# A nanobody against a DUF302 domain-containing protein

The target is a DUF302 domain-containing protein from a Tissierellia bacterium.

Target sequence: MNIIYEKTTDKSVAQAIESVKAELKKREFGVLFELDMKAKLQEHDLELNGHAVIMDVCNPKQAQKVLNESLSVGYFLPCKIAVFSRDGKTTIGTLLPSELMEQMPGLDLKETAEAVEQVLRESVDAAANS

Starting nanobody, numbered sequentially along its chain: QVQLVESGGGLVQPGGSLRLSCAASGFTISAFDMYWVRQAPGKGPEWLSHMEAFGGSTKYTDSVKGRFTISRDNAKNTLYLQMNSLKPDDTAVYYCVALSNWEDEEYYWGQGTQVTVSS

The predicted pose of the binder on its target:
Amino acid sequence: MNIIYEKTTDKSVAQAIESVKAELKKREFGVLFELDMKAKLQEHDLELNGHAVIMDVCNPKQAQKVLNESLSVGYFLPCKIAVFSRDGKTTIGTLLPSELMEQMPGLDLKETAEAVEQVLRESVDAAANS
Amino acid sequence: QVQLVESGGGLVQPGGSLRLSCAASGFTISAFDMYWVRQAPGKGPEWLSHMEAFGGSTKYTDSVKGRFTISRDNAKNTLYLQMNSLKPDDTAVYYCVALSNWEDEEYYWGQGTQVTVSS
Repeated sequence: MNIIYEKTTDKSVAQAIESVKAELKKREFGVLFELDMKAKLQEHDLELNGHAVIMDVCNPKQAQKVLNESLSVGYFLPCKIAVFSRDGKTTIGTLLPSELMEQMPGLDLKETAEAVEQVLRESVDAAANS
Repeated sequence: QVQLVESGGGLVQPGGSLRLSCAASGFTISAFDMYWVRQAPGKGPEWLSHMEAFGGSTKYTDSVKGRFTISRDNAKNTLYLQMNSLKPDDTAVYYCVALSNWEDEEYYWGQGTQVTVSS
């Protein structure tokens, strides 16, 4: 069972990030935080072979709903979409929340996790192909 | 650009049925709170039905509960209102409305479709 959903694209990292943001906006998700891991490591005199940009993505109303049910959902939130590049290959991907939540006892959020997961899959697909 | 286009209105006899469609573009309909609203001539808007984003609950005003059903086809990005047991009092322009919760609670309205219930 694979908890990772990813697609390769001919886009640059910058183009892929722009596409991800646009597709998320269509689905009422936004980017709360963007981490450029290559730049961050360089601040510490460390080099990353390739590029990795990690975006925290959120639908605030859904976040309110699930956190009001259980604050422990905060161990999973916010969801992430990442753009990786190495050796000329750009990849857009995410973790699938429904599979993760099935392995965590005491969480009864299957319907919400599946709905969010559909958004993540659709956003990755559309961003890679647009 | 966010667009909502209603269709399926027309003239129908009392007791009849009609299904309204609302085709959405520029956004994914399942991610928004969606409403059907009607406005009869000389009256204020009446908010009939609500379908919550992300597979949440549906709600109806008392005047249509049991007669009208809101539904959604995600593959077609389309909202529906099935209207049964229509009455002359149901005559109005029917609007599809989407609520965005990201920015300051913006409502997006379609152009409306006319429903006339008459003998």

All structures and binding outcomes here are computed predictions, and none comes from an experiment.

## CDR1 and the target's Lys26

Step 1 makes the change T28S in CDR1, where the binder's Thr28 forms a backbone-to-backbone hydrogen bond with the target's Lys26. Computed binding stays level, and the starting design remains the running best. Serine keeps the bond, which needs no particular side chain, so threonine's methyl group seems to add little.

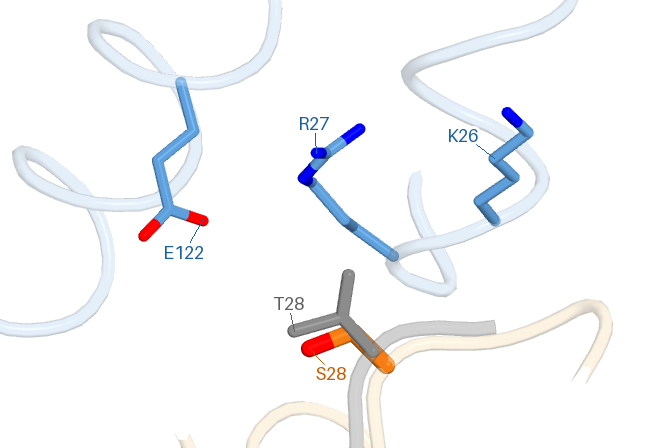
T28S near the target's Lys26, Arg27 and Glu122, with the old side chain gray, the new one orange and target residues blue. Here and below, any dashes link polar atoms that lie close in one sampled model; the text counts only contacts that most of the models share.

Step 2 pairs T28N with S100Y in CDR3, where Ser100 hydrogen-bonds to the target's Glu28. Predicted affinity falls, and both changes are dropped. The variant has no reliable docked structure. Tyrosine may be too bulky for serine's place, but the asparagine could also be responsible.

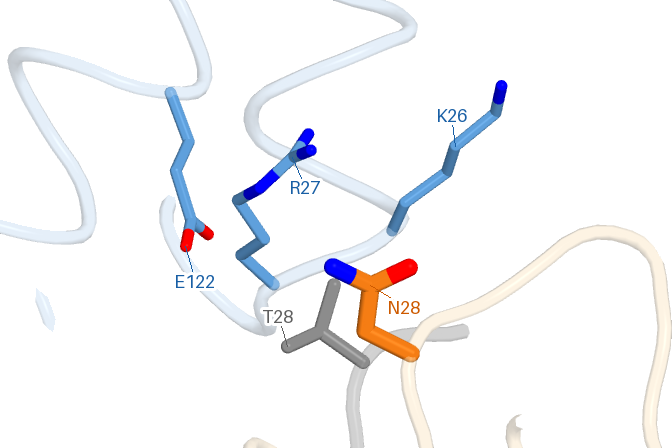
T28N beside the target's Lys26, Arg27 and Glu122.

Step 3 combines I29F, M34T, A53G and D104P. The binder's Ala53 grazes the target's Gln62, while the other replaced residues make no lasting contact. The combination ranks worse and is discarded. Its placement on the target is uncertain; altered loop shapes are a possible cause, though no single change can be blamed.

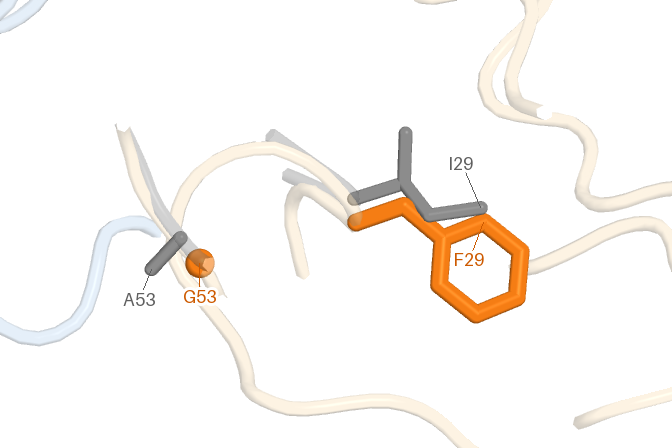
A53G and I29F, with no target residue near enough to draw.

Step 4 tries T28I, again replacing the threonine whose backbone bonds to the target's Lys26. Computed binding goes up, and this becomes the running best. Ile28 preserves the bond and also rests against the target's Lys26 and Arg27. Both residues have hydrocarbon stems beneath their charged tips, which isoleucine probably covers better than threonine or serine can.

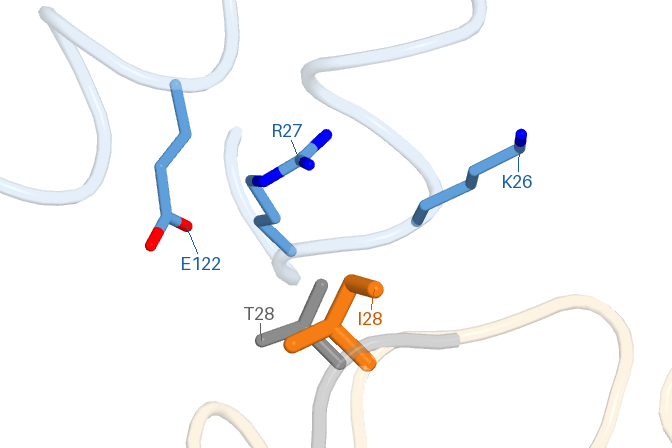
T28I with the target's Lys26, Arg27 and Glu122.

## Around the target's Glu28

Step 5 joins F27V to S100E. The binder's Phe27 only brushes the target's Lys26, and Ser100 hydrogen-bonds to the target's Glu28. The pair is predicted to impair binding and is set aside. No dependable binding geometry emerges. Placing one glutamate beside another could cause repulsion, although shrinking Phe27 might also unsettle CDR1.

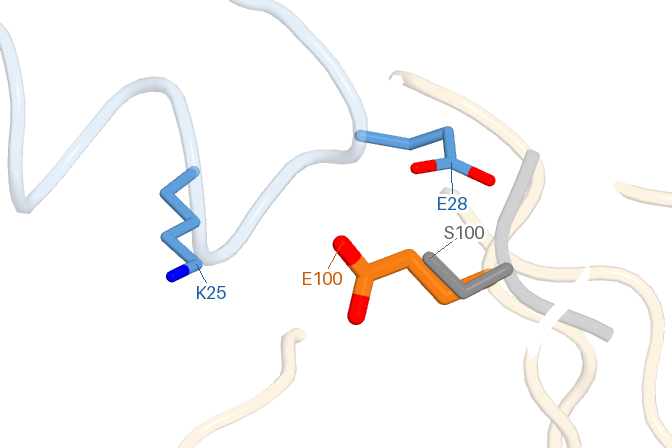
S100E near the target's Lys25 and Glu28.

Step 6 introduces F32W, enlarging a CDR1 ring that lies against the target's Glu28. Predicted affinity falls sharply, so Phe32 stays. With no trustworthy model of this complex, there are no contacts to explain the loss.

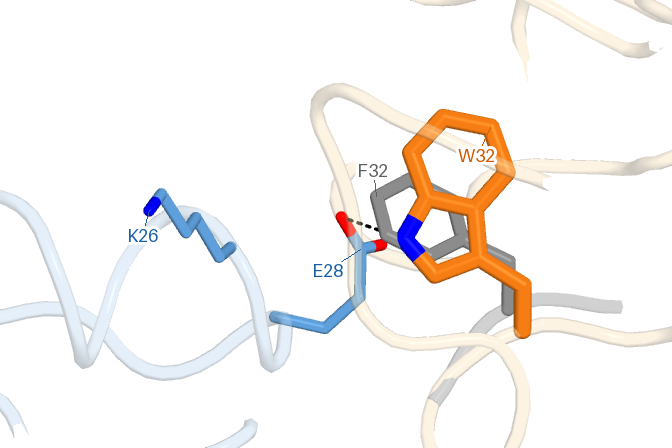
F32W beside the target's Lys26 and Glu28.

## CDR2 and the tip of CDR3

Step 7 makes A53G and F54Y in CDR2. Ala53 has no stable contact in the running best, while Phe54 sits against the target's Phe29, Asn59, Gln62, Ala115 and Val119. The design ranks better, and both changes are carried forward.

Tyr54 retains those contacts and gains a hydrogen bond to the backbone of the target's Arg27, while Gly53 skims the target's Gln62. Elsewhere, the binder's Glu52 forms a salt bridge with the target's Lys61, and its Trp102 reaches the target's Leu32. The tyrosine hydroxyl plausibly anchors the ring, but glycine may also help the loop settle.

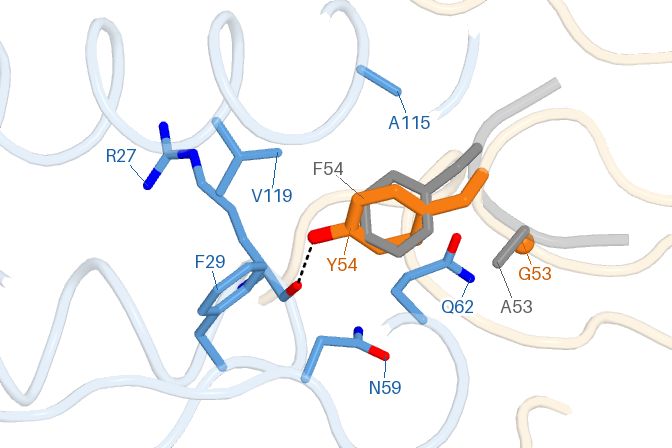
F54Y and A53G with the target's Arg27, Phe29, Asn59, Gln62, Ala115 and Val119.

Step 8 brings G55S and E103D. The binder's Gly55 makes no regular contact, and its Glu103 lightly touches the target's Lys25. Together the changes are expected to help, and they enter the running best. Ser55 and Asp103 engage the target no more than their predecessors, and Tyr54 loses contact with the target's Gln62 and Ala115. The contacts leave this gain unexplained.

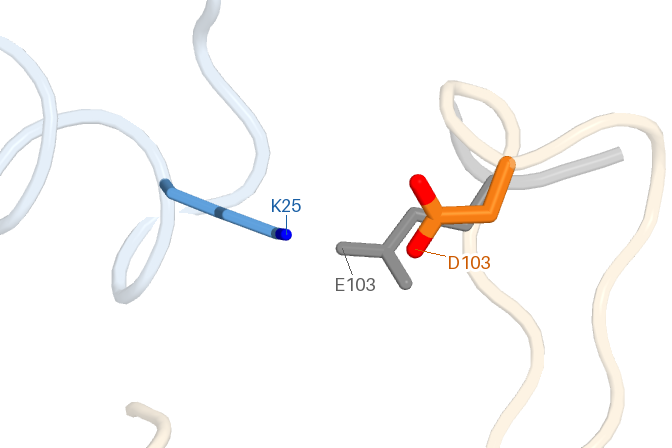
E103D near the target's Lys25.

## Binder positions 32 and 101

Step 9 tests F32R, replacing the ring that rests on the target's Glu28. Computed binding goes down, and the change is rejected. Arg32 keeps that contact and adds a salt bridge to it. The binder's Ala31 also meets Glu28, Tyr54 trades the target's Phe29 for Gln62, and Trp102 leaves the target's Leu32. Pairing charges carries a cost in shed water, and here it may not make up for losing a rigid ring.

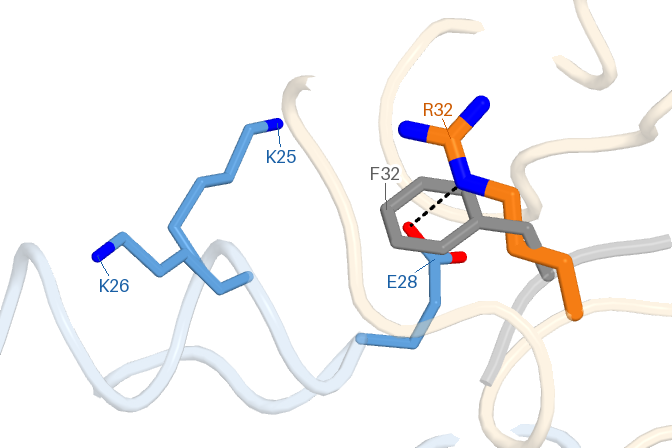
F32R with the target's Lys25, Lys26 and Glu28.

Step 10 returns to F32W, with Phe32 still lying against the target's Glu28. This time predicted affinity rises, and the variant becomes the running best. Trp32 covers the target's Lys25 as well as Glu28 and hydrogen-bonds to the Lys25 backbone. The binder's Trp102 also gains contact with Lys25, while Tyr54 leaves the target's Phe29.

The indole offers both a broad face and a hydrogen-bond donor, which probably suits this site. Yet the same change ranked far worse in step 6. Only A53G, F54Y, G55S and E103D separate the two backgrounds, so some of them may allow a fit that accommodates the larger ring.

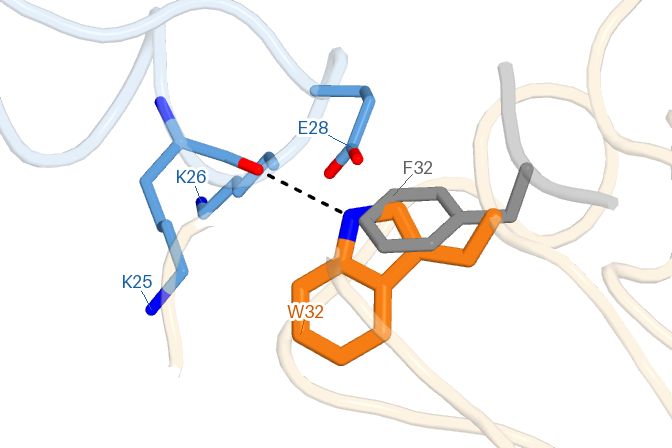
F32W with the target's Lys25, Lys26 and Glu28.

Step 11 makes N101R in CDR3, where Asn101 hydrogen-bonds to the target's Glu28 through both backbone and side chain. The ranking hardly moves, and the change is not kept. Arg101 holds only the backbone bond and leans on the target's Pro60 and Lys61. The added packing may be offset by the lost bond and by the nearby positive charge of Lys61.

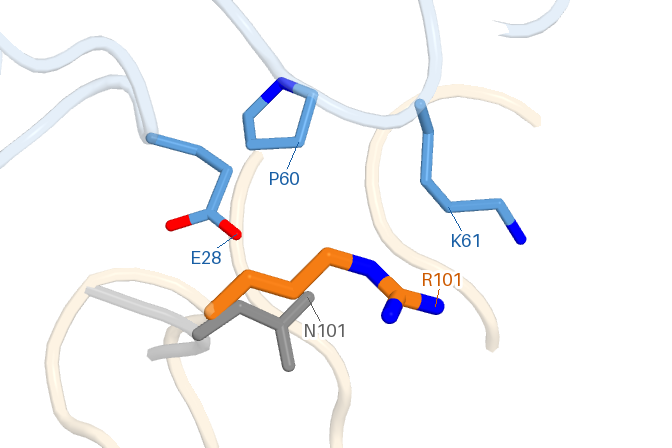
N101R beside the target's Glu28, Pro60 and Lys61.

Step 12 tries W32Q, removing the indole that covers the target's Lys25 and Glu28 and bonds to the Lys25 backbone. The change is expected to hurt badly, so Trp32 remains. Gln32 offers only a hydrogen bond to Glu28, and the binder's Trp102 loses Lys25, although its Glu52 gains a salt bridge with the target's Lys65. As with arginine, polar pairing appears a poor substitute for aromatic surface.

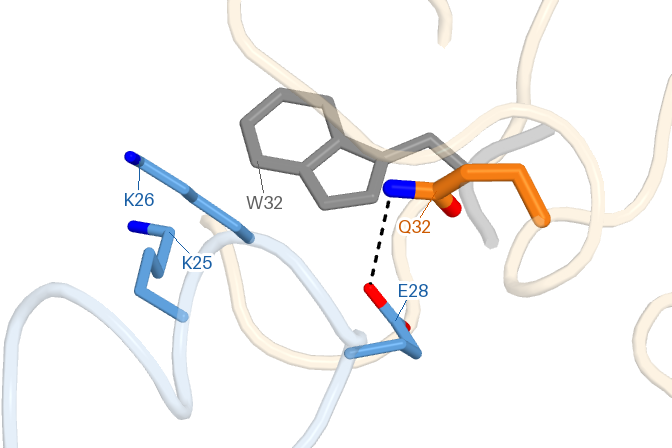
W32Q near the target's Lys25, Lys26 and Glu28.

## The flanks of CDR1 and CDR3

Step 13 couples A31L with Y108M. The binder's Ala31 rests on the target's Arg27, and its Tyr108 grazes the target's Lys25. The variant ranks worse and is abandoned. Leu31 keeps Arg27 and reaches the target's Val119, while Met108 has no persistent contact. The binder's Tyr54 picks up the target's Asn59 and Gln62, and its Asn101 meets Lys61. These additions do not account for the decline, which could stem from either change.

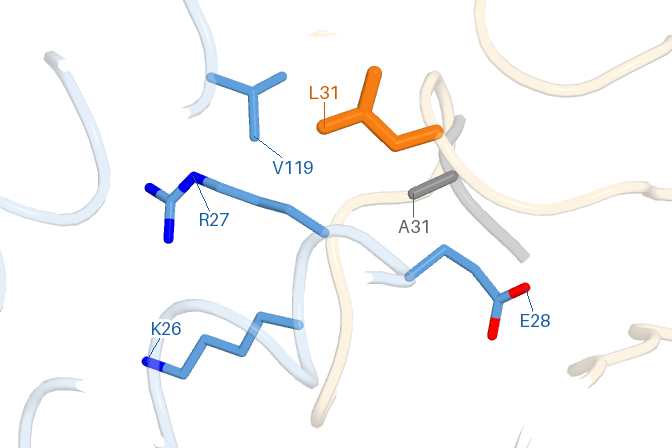
A31L with the target's Lys26, Arg27, Glu28 and Val119.

Step 14 combines S100K and D103Y. Ser100 hydrogen-bonds to the target's Glu28, and Asp103, in the current running best, forms a salt bridge with the target's Lys25. Computed binding goes down steeply, and neither change survives. The complex cannot be modelled with confidence. Removing both polar links while adding bulk is a plausible cause.

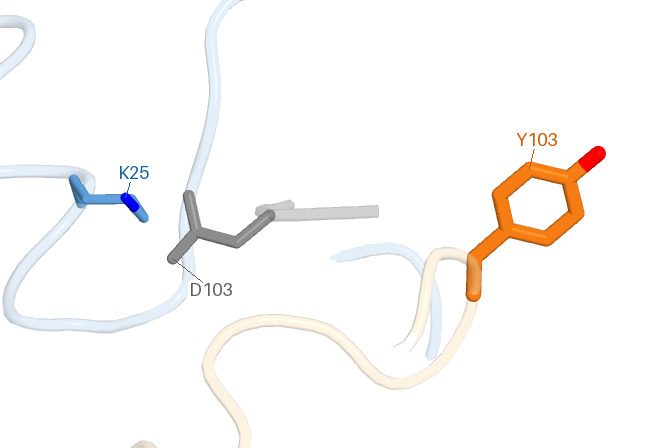
D103Y near the target's Lys25, with the variant laid onto the earlier design's pose.

Step 15 makes L99K at a CDR3 position with no sustained target contact. Predicted affinity is essentially unchanged, and the running best keeps Leu99. Lys99 also stays clear of the target, which probably explains the tolerance, though the binder's Tyr54 now lies against the target's Arg27.

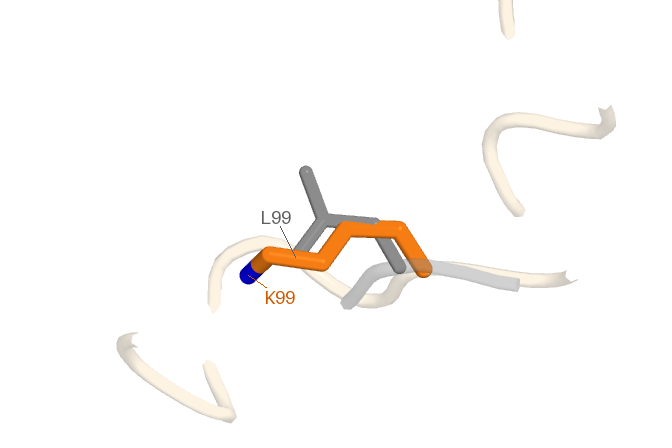
L99K, with no target residue close enough to show.

Step 16 tests M34T alone, replacing a CDR1 methionine that does not engage the target. It ranks about the same and is not adopted. Thr34 likewise makes no lasting contact, suggesting that the interface is indifferent to this swap.

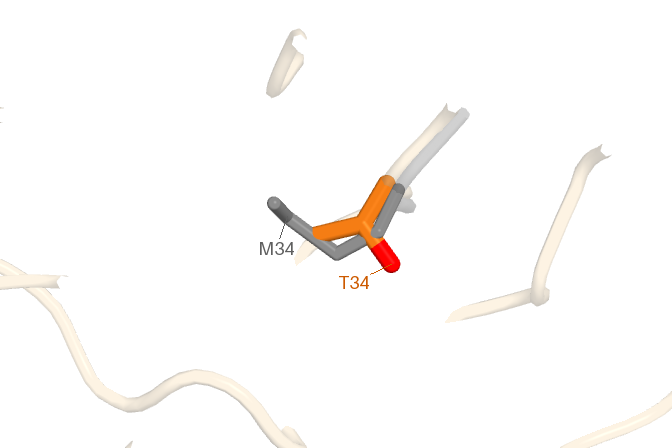
M34T, with no target residue within drawing range.

Step 17 combines A31Y, M34T, L99K and N101R. Ala31 rests on the target's Arg27, Asn101 bonds to the target's Glu28, and Met34 and Leu99 have no regular partners. The set is predicted to improve binding, and all four changes are kept.

Tyr31 spans the target's Arg27 and Val119 and hydrogen-bonds to its Glu122. Thr34 stays off the target, and Lys99 brushes Glu28. Arg101 keeps the backbone bond and lies against the target's Lys61 despite their like charges. Since the other three changes were each neutral alone, tyrosine is the likeliest contributor, with a hydroxyl that leucine lacks. It is never tested alone, however, and the changes may cooperate.

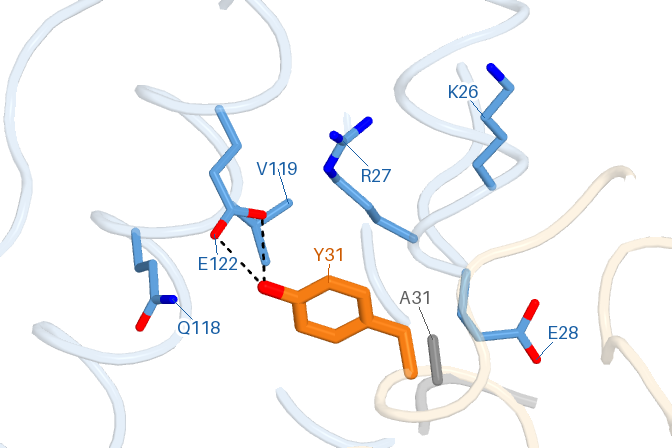
A31Y with the target's Lys26, Arg27, Glu28, Gln118, Val119 and Glu122.

## The interface as a whole

The design from step 17 is the best overall. It ranks far better than the start, and its interface is predicted with confidence.

Final sequence: QVQLVESGGGLVQPGGSLRLSCAASGFIISYWDTYWVRQAPGKGPEWLSHMEGYSGSTKYTDSVKGRFTISRDNAKNTLYLQMNSLKPDDTAVYYCVAKSRWDDEEYYWGQGTQVTVSS

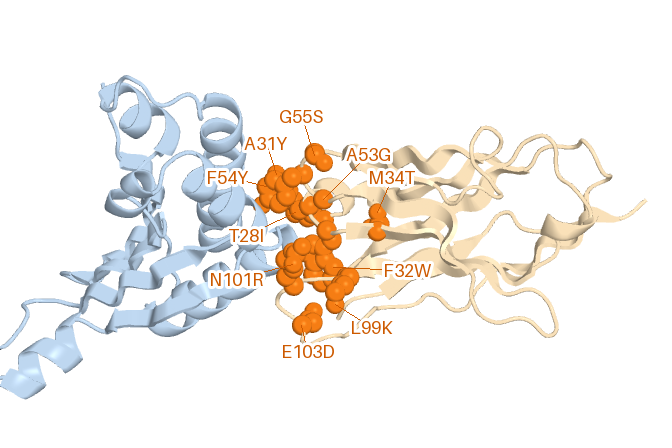
The final complex, with the target pale blue, the binder pale orange and side chains that differ from the start as orange spheres.

The predictions favor a binder that covers the target's Lys25 to Glu28 with broad side chains and hydrogen-bonds to the backbone there. Binder position 28 does best with hydrophobic isoleucine. Position 32 favors tryptophan, but only in the background carrying the changes at 53, 54, 55 and 103. Tyrosines at 31 and 54, each introduced alongside other changes, touch the target's Val119 and bond to its Glu122 and Arg27 backbone, respectively.

In CDR3, the binder's Trp102, never varied, spreads across the target's Lys25, Glu28, Phe29, Gly30, Leu32, Cys58 and Pro60. Ser100 and the backbone at 101, as either asparagine or arginine, hold the target's Glu28. The binder's acidic Glu52 and Asp103 pair with the target's Lys61 and Lys25.

The predictions disfavor arginine or glutamine at binder position 32, even though each finds a polar partner. They also argue for keeping position 100 small: every variant with a larger or charged residue there ranks worse, although each carries a second change.